# Fitting an Antibody to an IS3/IS911 Family Transposase

A helical surface that mixes hydrophobic side chains with charged ones poses a chemical problem: a binder must cover the nonpolar patches while leaving polar groups either partnered or in water. The site studied here, on a bacterial IS3/IS911 family transposase, was of this kind, and the binder was an antibody Fv. All structures and outcomes came from computation, with none measured in the laboratory.

Target sequence: MAKKLSTEEKMAIILEGLRREKSVSQICREHGISQAQYYKWRDRFLEGAKEGLENGKKSRVKQLEEKIEELQKVIGKQTIVIETLKKTVVHPGNGK

Starting design: VH: EVQLQQSGAELVRPGASVKLSCKASGYIFLLAWMHWVKQTPVHGLEWIGAILPFINQIVYNQKFKGKATLTADISSTTAYMELRSLTSEDSAVYFCISEDLLTYLDYWGQGTTLTVSS VL: DIVMTQSPSSLAVSAGEKVTLSCKSSQSLQFDDPKYSELAWYQQKPGLSPTLLIYWATKRASGVPDRFTGSGSGTDFTLTITSVQAEDLAVYYCKQYYDGITFGGGTKLEIK

Residues are numbered sequentially along each chain, not by an antibody convention. Each design was made from the best one so far, the incumbent, and compared with it.

## 1. VH Ile28Thr

VH Ile28Thr, in CDR-H1, came out level with the starting design in the prediction. Isoleucine had rested against target Lys50, whereas the smaller threonine only grazed it, suggesting that this contact contributed little. The incumbent stayed.

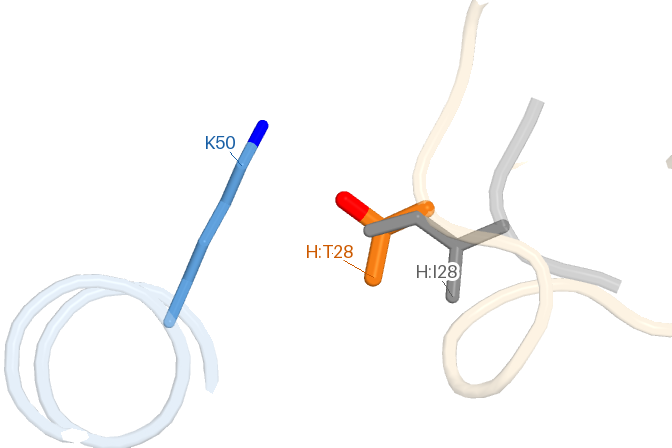
VH Ile28Thr beside target Lys50, with the old side chain gray, the new one orange and the target blue. Here and below, any dashes link polar atoms that lie close in one sampled model; the discussion ignores those that don't recur across predictions.

## 2. VH Glu99Gln and VL Ile101Ser

Together, VH Glu99Gln and VL Ile101Ser came out behind in the prediction and were dropped. In CDR-H3, neutral glutamine reduced a salt bridge with target Arg20 to a hydrogen bond. In CDR-L3, serine lost isoleucine's marginal contact with the same arginine, and VH His35 lost its hydrogen bond there. Poorer charge pairing was a plausible cause, although neither substitution was tested alone.

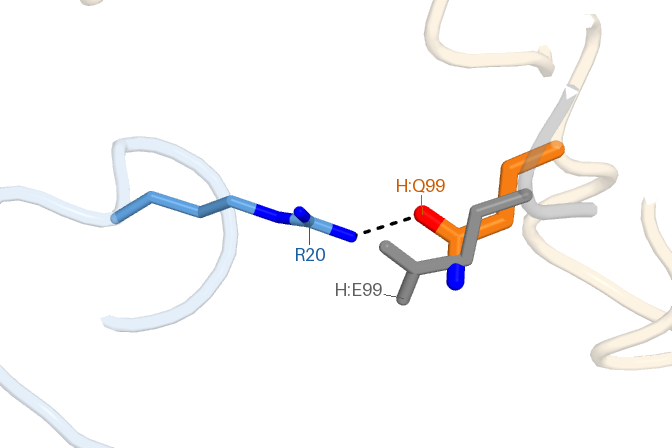
VH Glu99Gln with target Arg20.

## 3. VH Leu52Phe and Val59Ile

The CDR-H2 pair VH Leu52Phe and Val59Ile left the prediction about even and was not kept. Leucine had packed against target Leu18, which the bulkier phenylalanine scarcely reached, while VH position 59 remained at the fringe of target Arg19 and Arg20. VH Phe54 and Ile55 also withdrew from Leu18, at no evident cost.

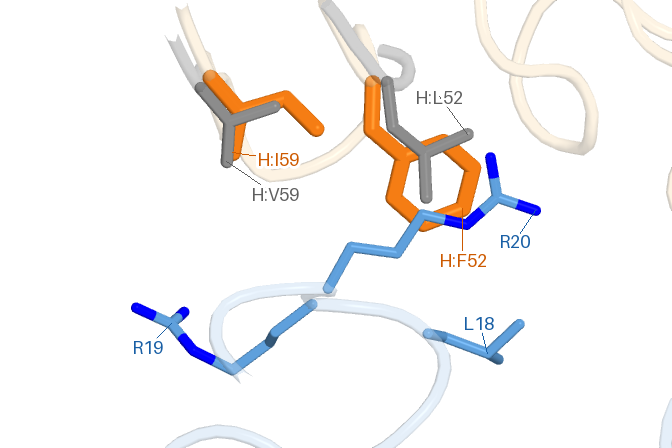
VH Leu52Phe and Val59Ile with target Leu18, Arg19 and Arg20.

## 4. VH Phe54Tyr and Tyr104Met

With VH Phe54Tyr and Tyr104Met, the design fell behind in the prediction. The new CDR-H2 tyrosine still met target Ile68 but lost phenylalanine's packing with Leu18 and backbone hydrogen bond to Gln72. In CDR-H3, Tyr104 had lain against target Tyr39, Arg42 and Asp43, hydrogen bonding to the last. Methionine, lacking both ring and hydroxyl, merely brushed Arg42. Either substitution could have been responsible, and both were discarded.

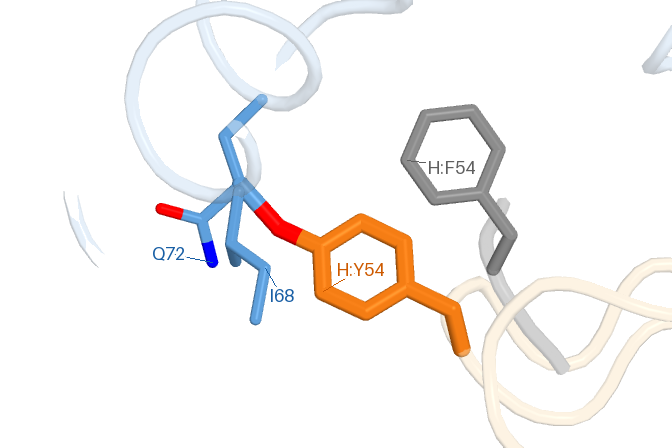
VH Phe54Tyr with target Ile68 and Gln72, the old binder overlaid on the new pose.

## 5. VH Trp33Tyr and VL Gln30Asn

VH Trp33Tyr with VL Gln30Asn came out ahead in the prediction and became the incumbent. In CDR-H1, tryptophan had covered target Arg19 and Arg20. Tyrosine kept the Arg20 contact and added a hydrogen bond to the target backbone at Leu18. In CDR-L1, asparagine lightly touched target Ser25 and Gln35, where glutamine had made no lasting contact. The two contributions could not be separated.

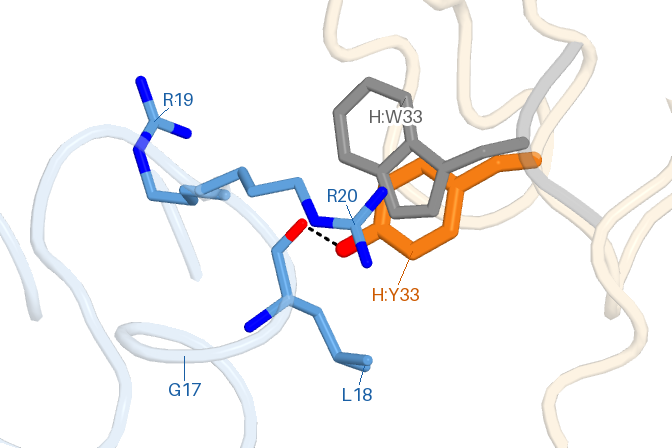
VH Trp33Tyr with target Gly17, Leu18, Arg19 and Arg20.

## 6. VH Ile28Thr and Leu30Arg

Combining VH Ile28Thr and Leu30Arg in CDR-H1 put the design ahead in the prediction, and both were carried forward. Threonine again loosened the contact with target Lys50. Leu30 had lacked a steady partner, but the longer arginine reached target Leu53, as did neighboring VH Leu31. Elsewhere, some packing with target Leu18 was lost. Because Ile28Thr alone had been neutral, arginine was the likelier source of the gain.

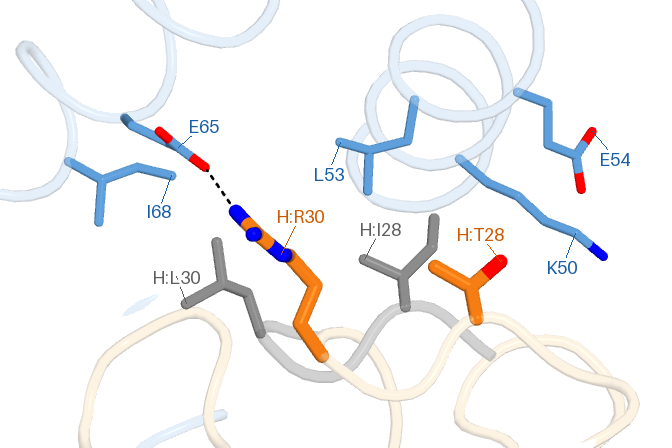
VH Ile28Thr and Leu30Arg with target Lys50, Leu53, Glu54, Glu65 and Ile68.

## 7. VL Tyr98Asp

The prediction placed VL Tyr98Asp, in CDR-L3, ahead, making it the incumbent. Tyrosine had both packed against and hydrogen bonded to target Ser25, and aspartate kept only the bond. A compact acceptor apparently sufficed for this hydroxyl. VH Leu101 also regained contact with target Leu18, so the benefit may have been partly indirect.

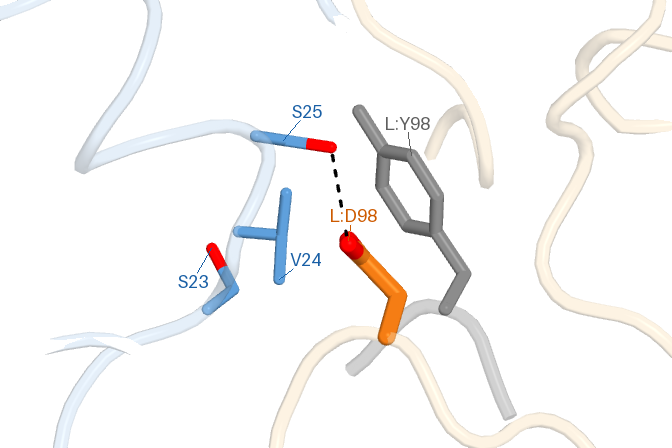
VL Tyr98Asp with target Ser23, Val24 and Ser25.

## 8. VL Phe31Thr

VL Phe31Thr, in CDR-L1, came out far behind in the prediction and was rejected. The phenyl ring had spanned target Ser25, Cys28, Arg29 and Gln35, while the residue's backbone hydrogen bonded to Gln35. Threonine made only glancing contacts, and adjacent VL Asp32 lost its packing with target Ser34. A short polar side chain seemed unable to cover so broad a patch.

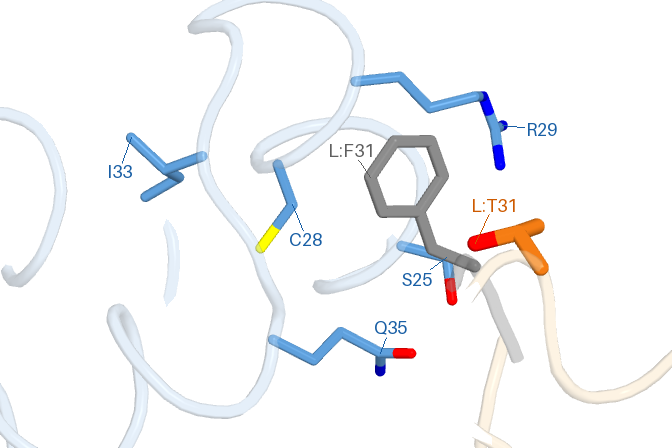
VL Phe31Thr with target Ser25, Cys28, Arg29, Ile33 and Gln35.

## 9. VH Leu101Lys

VH Leu101Lys, in CDR-H3, left the design far behind in the prediction, and the incumbent stood. Leucine had nestled among target Leu18, Arg42 and Leu46, with a backbone hydrogen bond to Arg42. The lysine variant could not be placed reliably, so its contacts were unknown. A positive charge would presumably be unwelcome between two leucines and an arginine.

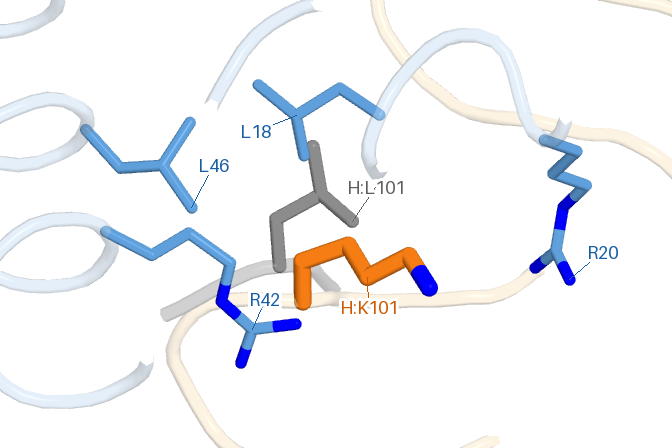
VH Leu101Lys with target Leu18, Arg20, Arg42 and Leu46.

## 10. VH Tyr33Trp

The reversion VH Tyr33Trp finished level in the prediction, so tyrosine remained. Tryptophan gave up the hydrogen bond to the target's Leu18 backbone but lay against both Arg19 and Arg20. Either aromatic residue appeared adequate, which cautioned against crediting the gain in design 5 to that bond alone.

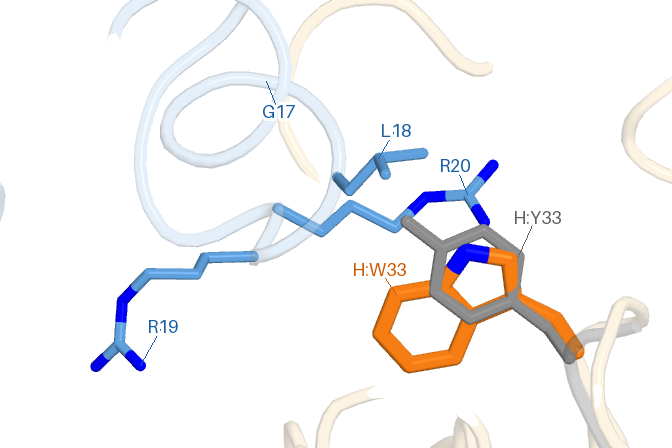
VH Tyr33Trp with target Gly17, Leu18, Arg19 and Arg20.

## 11. VH Tyr104Pro and VL Phe31Tyr

The design carrying VH Tyr104Pro and VL Phe31Tyr came out behind in the prediction and was set aside. Proline lost the packing with target Tyr39 and the hydrogen bond to Asp43, and nearby VH Leu101 and Leu102 also shed contacts. VL Tyr31 reproduced phenylalanine's interactions. This pattern pointed toward proline disturbing CDR-H3, without isolating it as the cause.

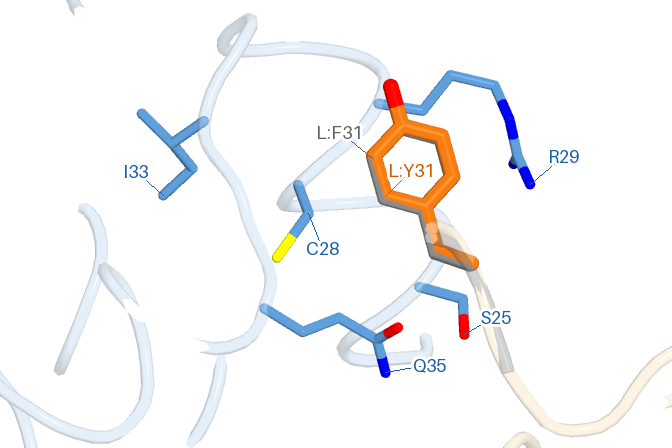
VL Phe31Tyr with target Ser25, Cys28, Arg29, Ile33 and Gln35.

## 12. VH Tyr33Lys and VL Phe31Leu

Pairing VH Tyr33Lys with VL Phe31Leu put the design far behind in the prediction, and neither was retained. Lysine replaced tyrosine's contacts with a positive charge close to target Arg20, whose salt bridge with VH Glu99 disappeared. Leucine held on to target Ser25 and Gln35 but missed Cys28 and Arg29. Both repulsion and reduced coverage could have contributed.

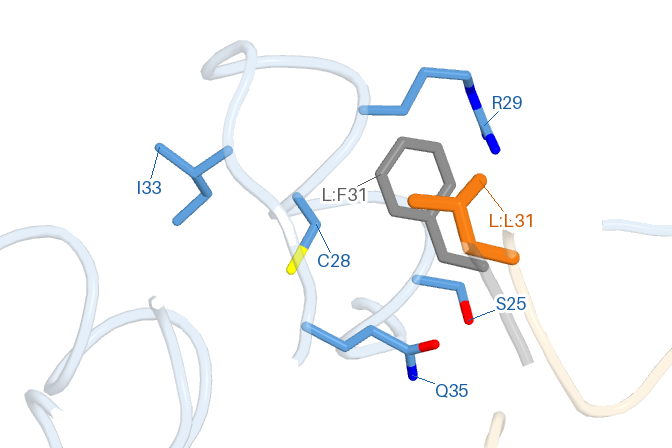
VL Phe31Leu with target Ser25, Cys28, Arg29, Ile33 and Gln35.

## 13. VH Leu31Met and Ile55Ser

In the prediction, VH Leu31Met with Ile55Ser came out far behind, leaving the incumbent unchanged. In CDR-H1, Leu31 had sat against target Ala49, Lys50 and Leu53. In CDR-H2, Ile55 had contacted target Leu18, Arg19 and Ile68, with a backbone hydrogen bond to Gln72. Neither replacement kept a stable contact. Loss of hydrophobic anchoring was a reasonable explanation, but it could not be assigned to one position.

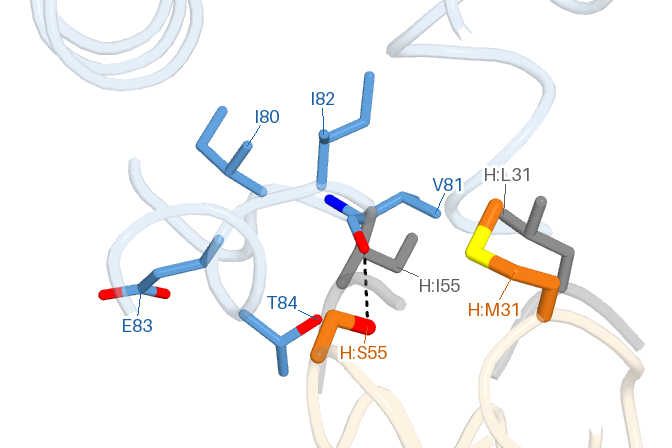
VH Leu31Met and Ile55Ser with target Ile80 through Thr84, the old binder overlaid on the new pose.

## 14. VH Leu101Ala

VH Leu101Ala fell far behind in the prediction and was not adopted. Leucine had bridged target Leu18, Arg42 and Leu46, whereas the alanine variant yielded no dependable bound arrangement. Since alanine introduced no charge, the loss of leucine's nonpolar shape offered an explanation that fitted both this design and the lysine variant.

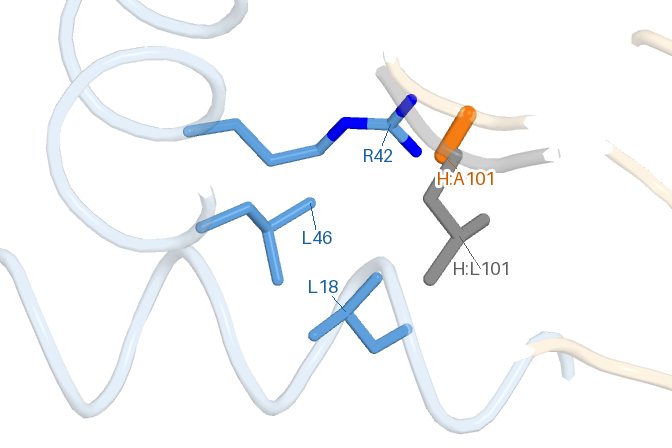
VH Leu101Ala with target Leu18, Arg42 and Leu46, the variant overlaid on the earlier design's pose.

## 15. VH Leu31Phe

VH Leu31Phe roughly tied with the incumbent in the prediction, and leucine stayed. The ring preserved contacts with target Ala49, Lys50 and Leu53 and added Leu46. Meanwhile, VH Arg30 lost a salt bridge with target Glu65, and VH Phe54 left target Ile68. Gains and losses may have canceled.

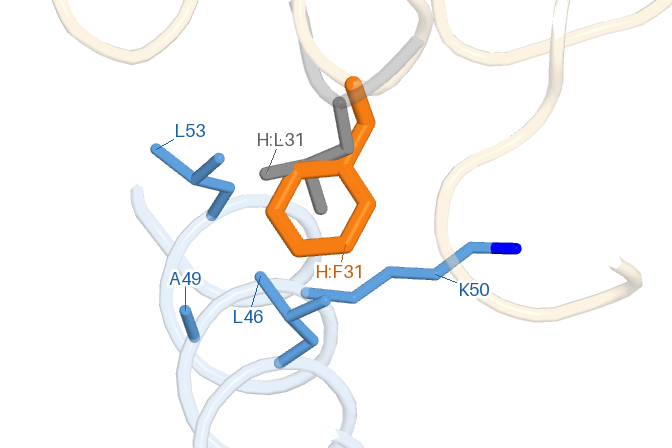
VH Leu31Phe with target Leu46, Ala49, Lys50 and Leu53.

## The resulting antibody

Design 7 was the best overall and came out far ahead of the start in the prediction, with a confidently modeled interface. It carried VH Ile28Thr, Leu30Arg and Trp33Tyr, together with VL Gln30Asn and Tyr98Asp.

Final design: VH: EVQLQQSGAELVRPGASVKLSCKASGYTFRLAYMHWVKQTPVHGLEWIGAILPFINQIVYNQKFKGKATLTADISSTTAYMELRSLTSEDSAVYFCISEDLLTYLDYWGQGTTLTVSS VL: DIVMTQSPSSLAVSAGEKVTLSCKSSQSLNFDDPKYSELAWYQQKPGLSPTLLIYWATKRASGVPDRFTGSGSGTDFTLTITSVQAEDLAVYYCKQYDDGITFGGGTKLEIK

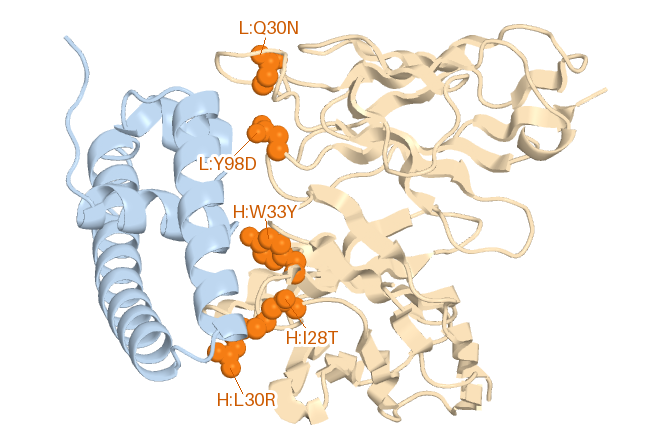
The final complex, with the target pale blue, the binder pale orange and side chains that differ from the start as orange spheres.

## What this target wanted from a binder

The predictions most clearly favored two nonpolar anchors: leucine at VH 101, against target Leu18, Arg42 and Leu46, and an aromatic ring at VL 31, across target Ser25, Cys28, Arg29 and Gln35. Around target Arg20, they favored an aromatic residue at VH 33 and probably an acid at VH 99. Paired substitutions gave less direct support for tyrosine at VH 104 and for hydrophobic residues at VH 31, 54 and 55.

Toward the edges, the predictions favored aspartate at VL 98, facing target Ser25, and probably arginine at VH 30, reaching target Leu53 and Glu65. They argued against shrinking either anchor or placing lysine beside the target's arginines, and they gave no reward for extra bulk at VH 31 or 52.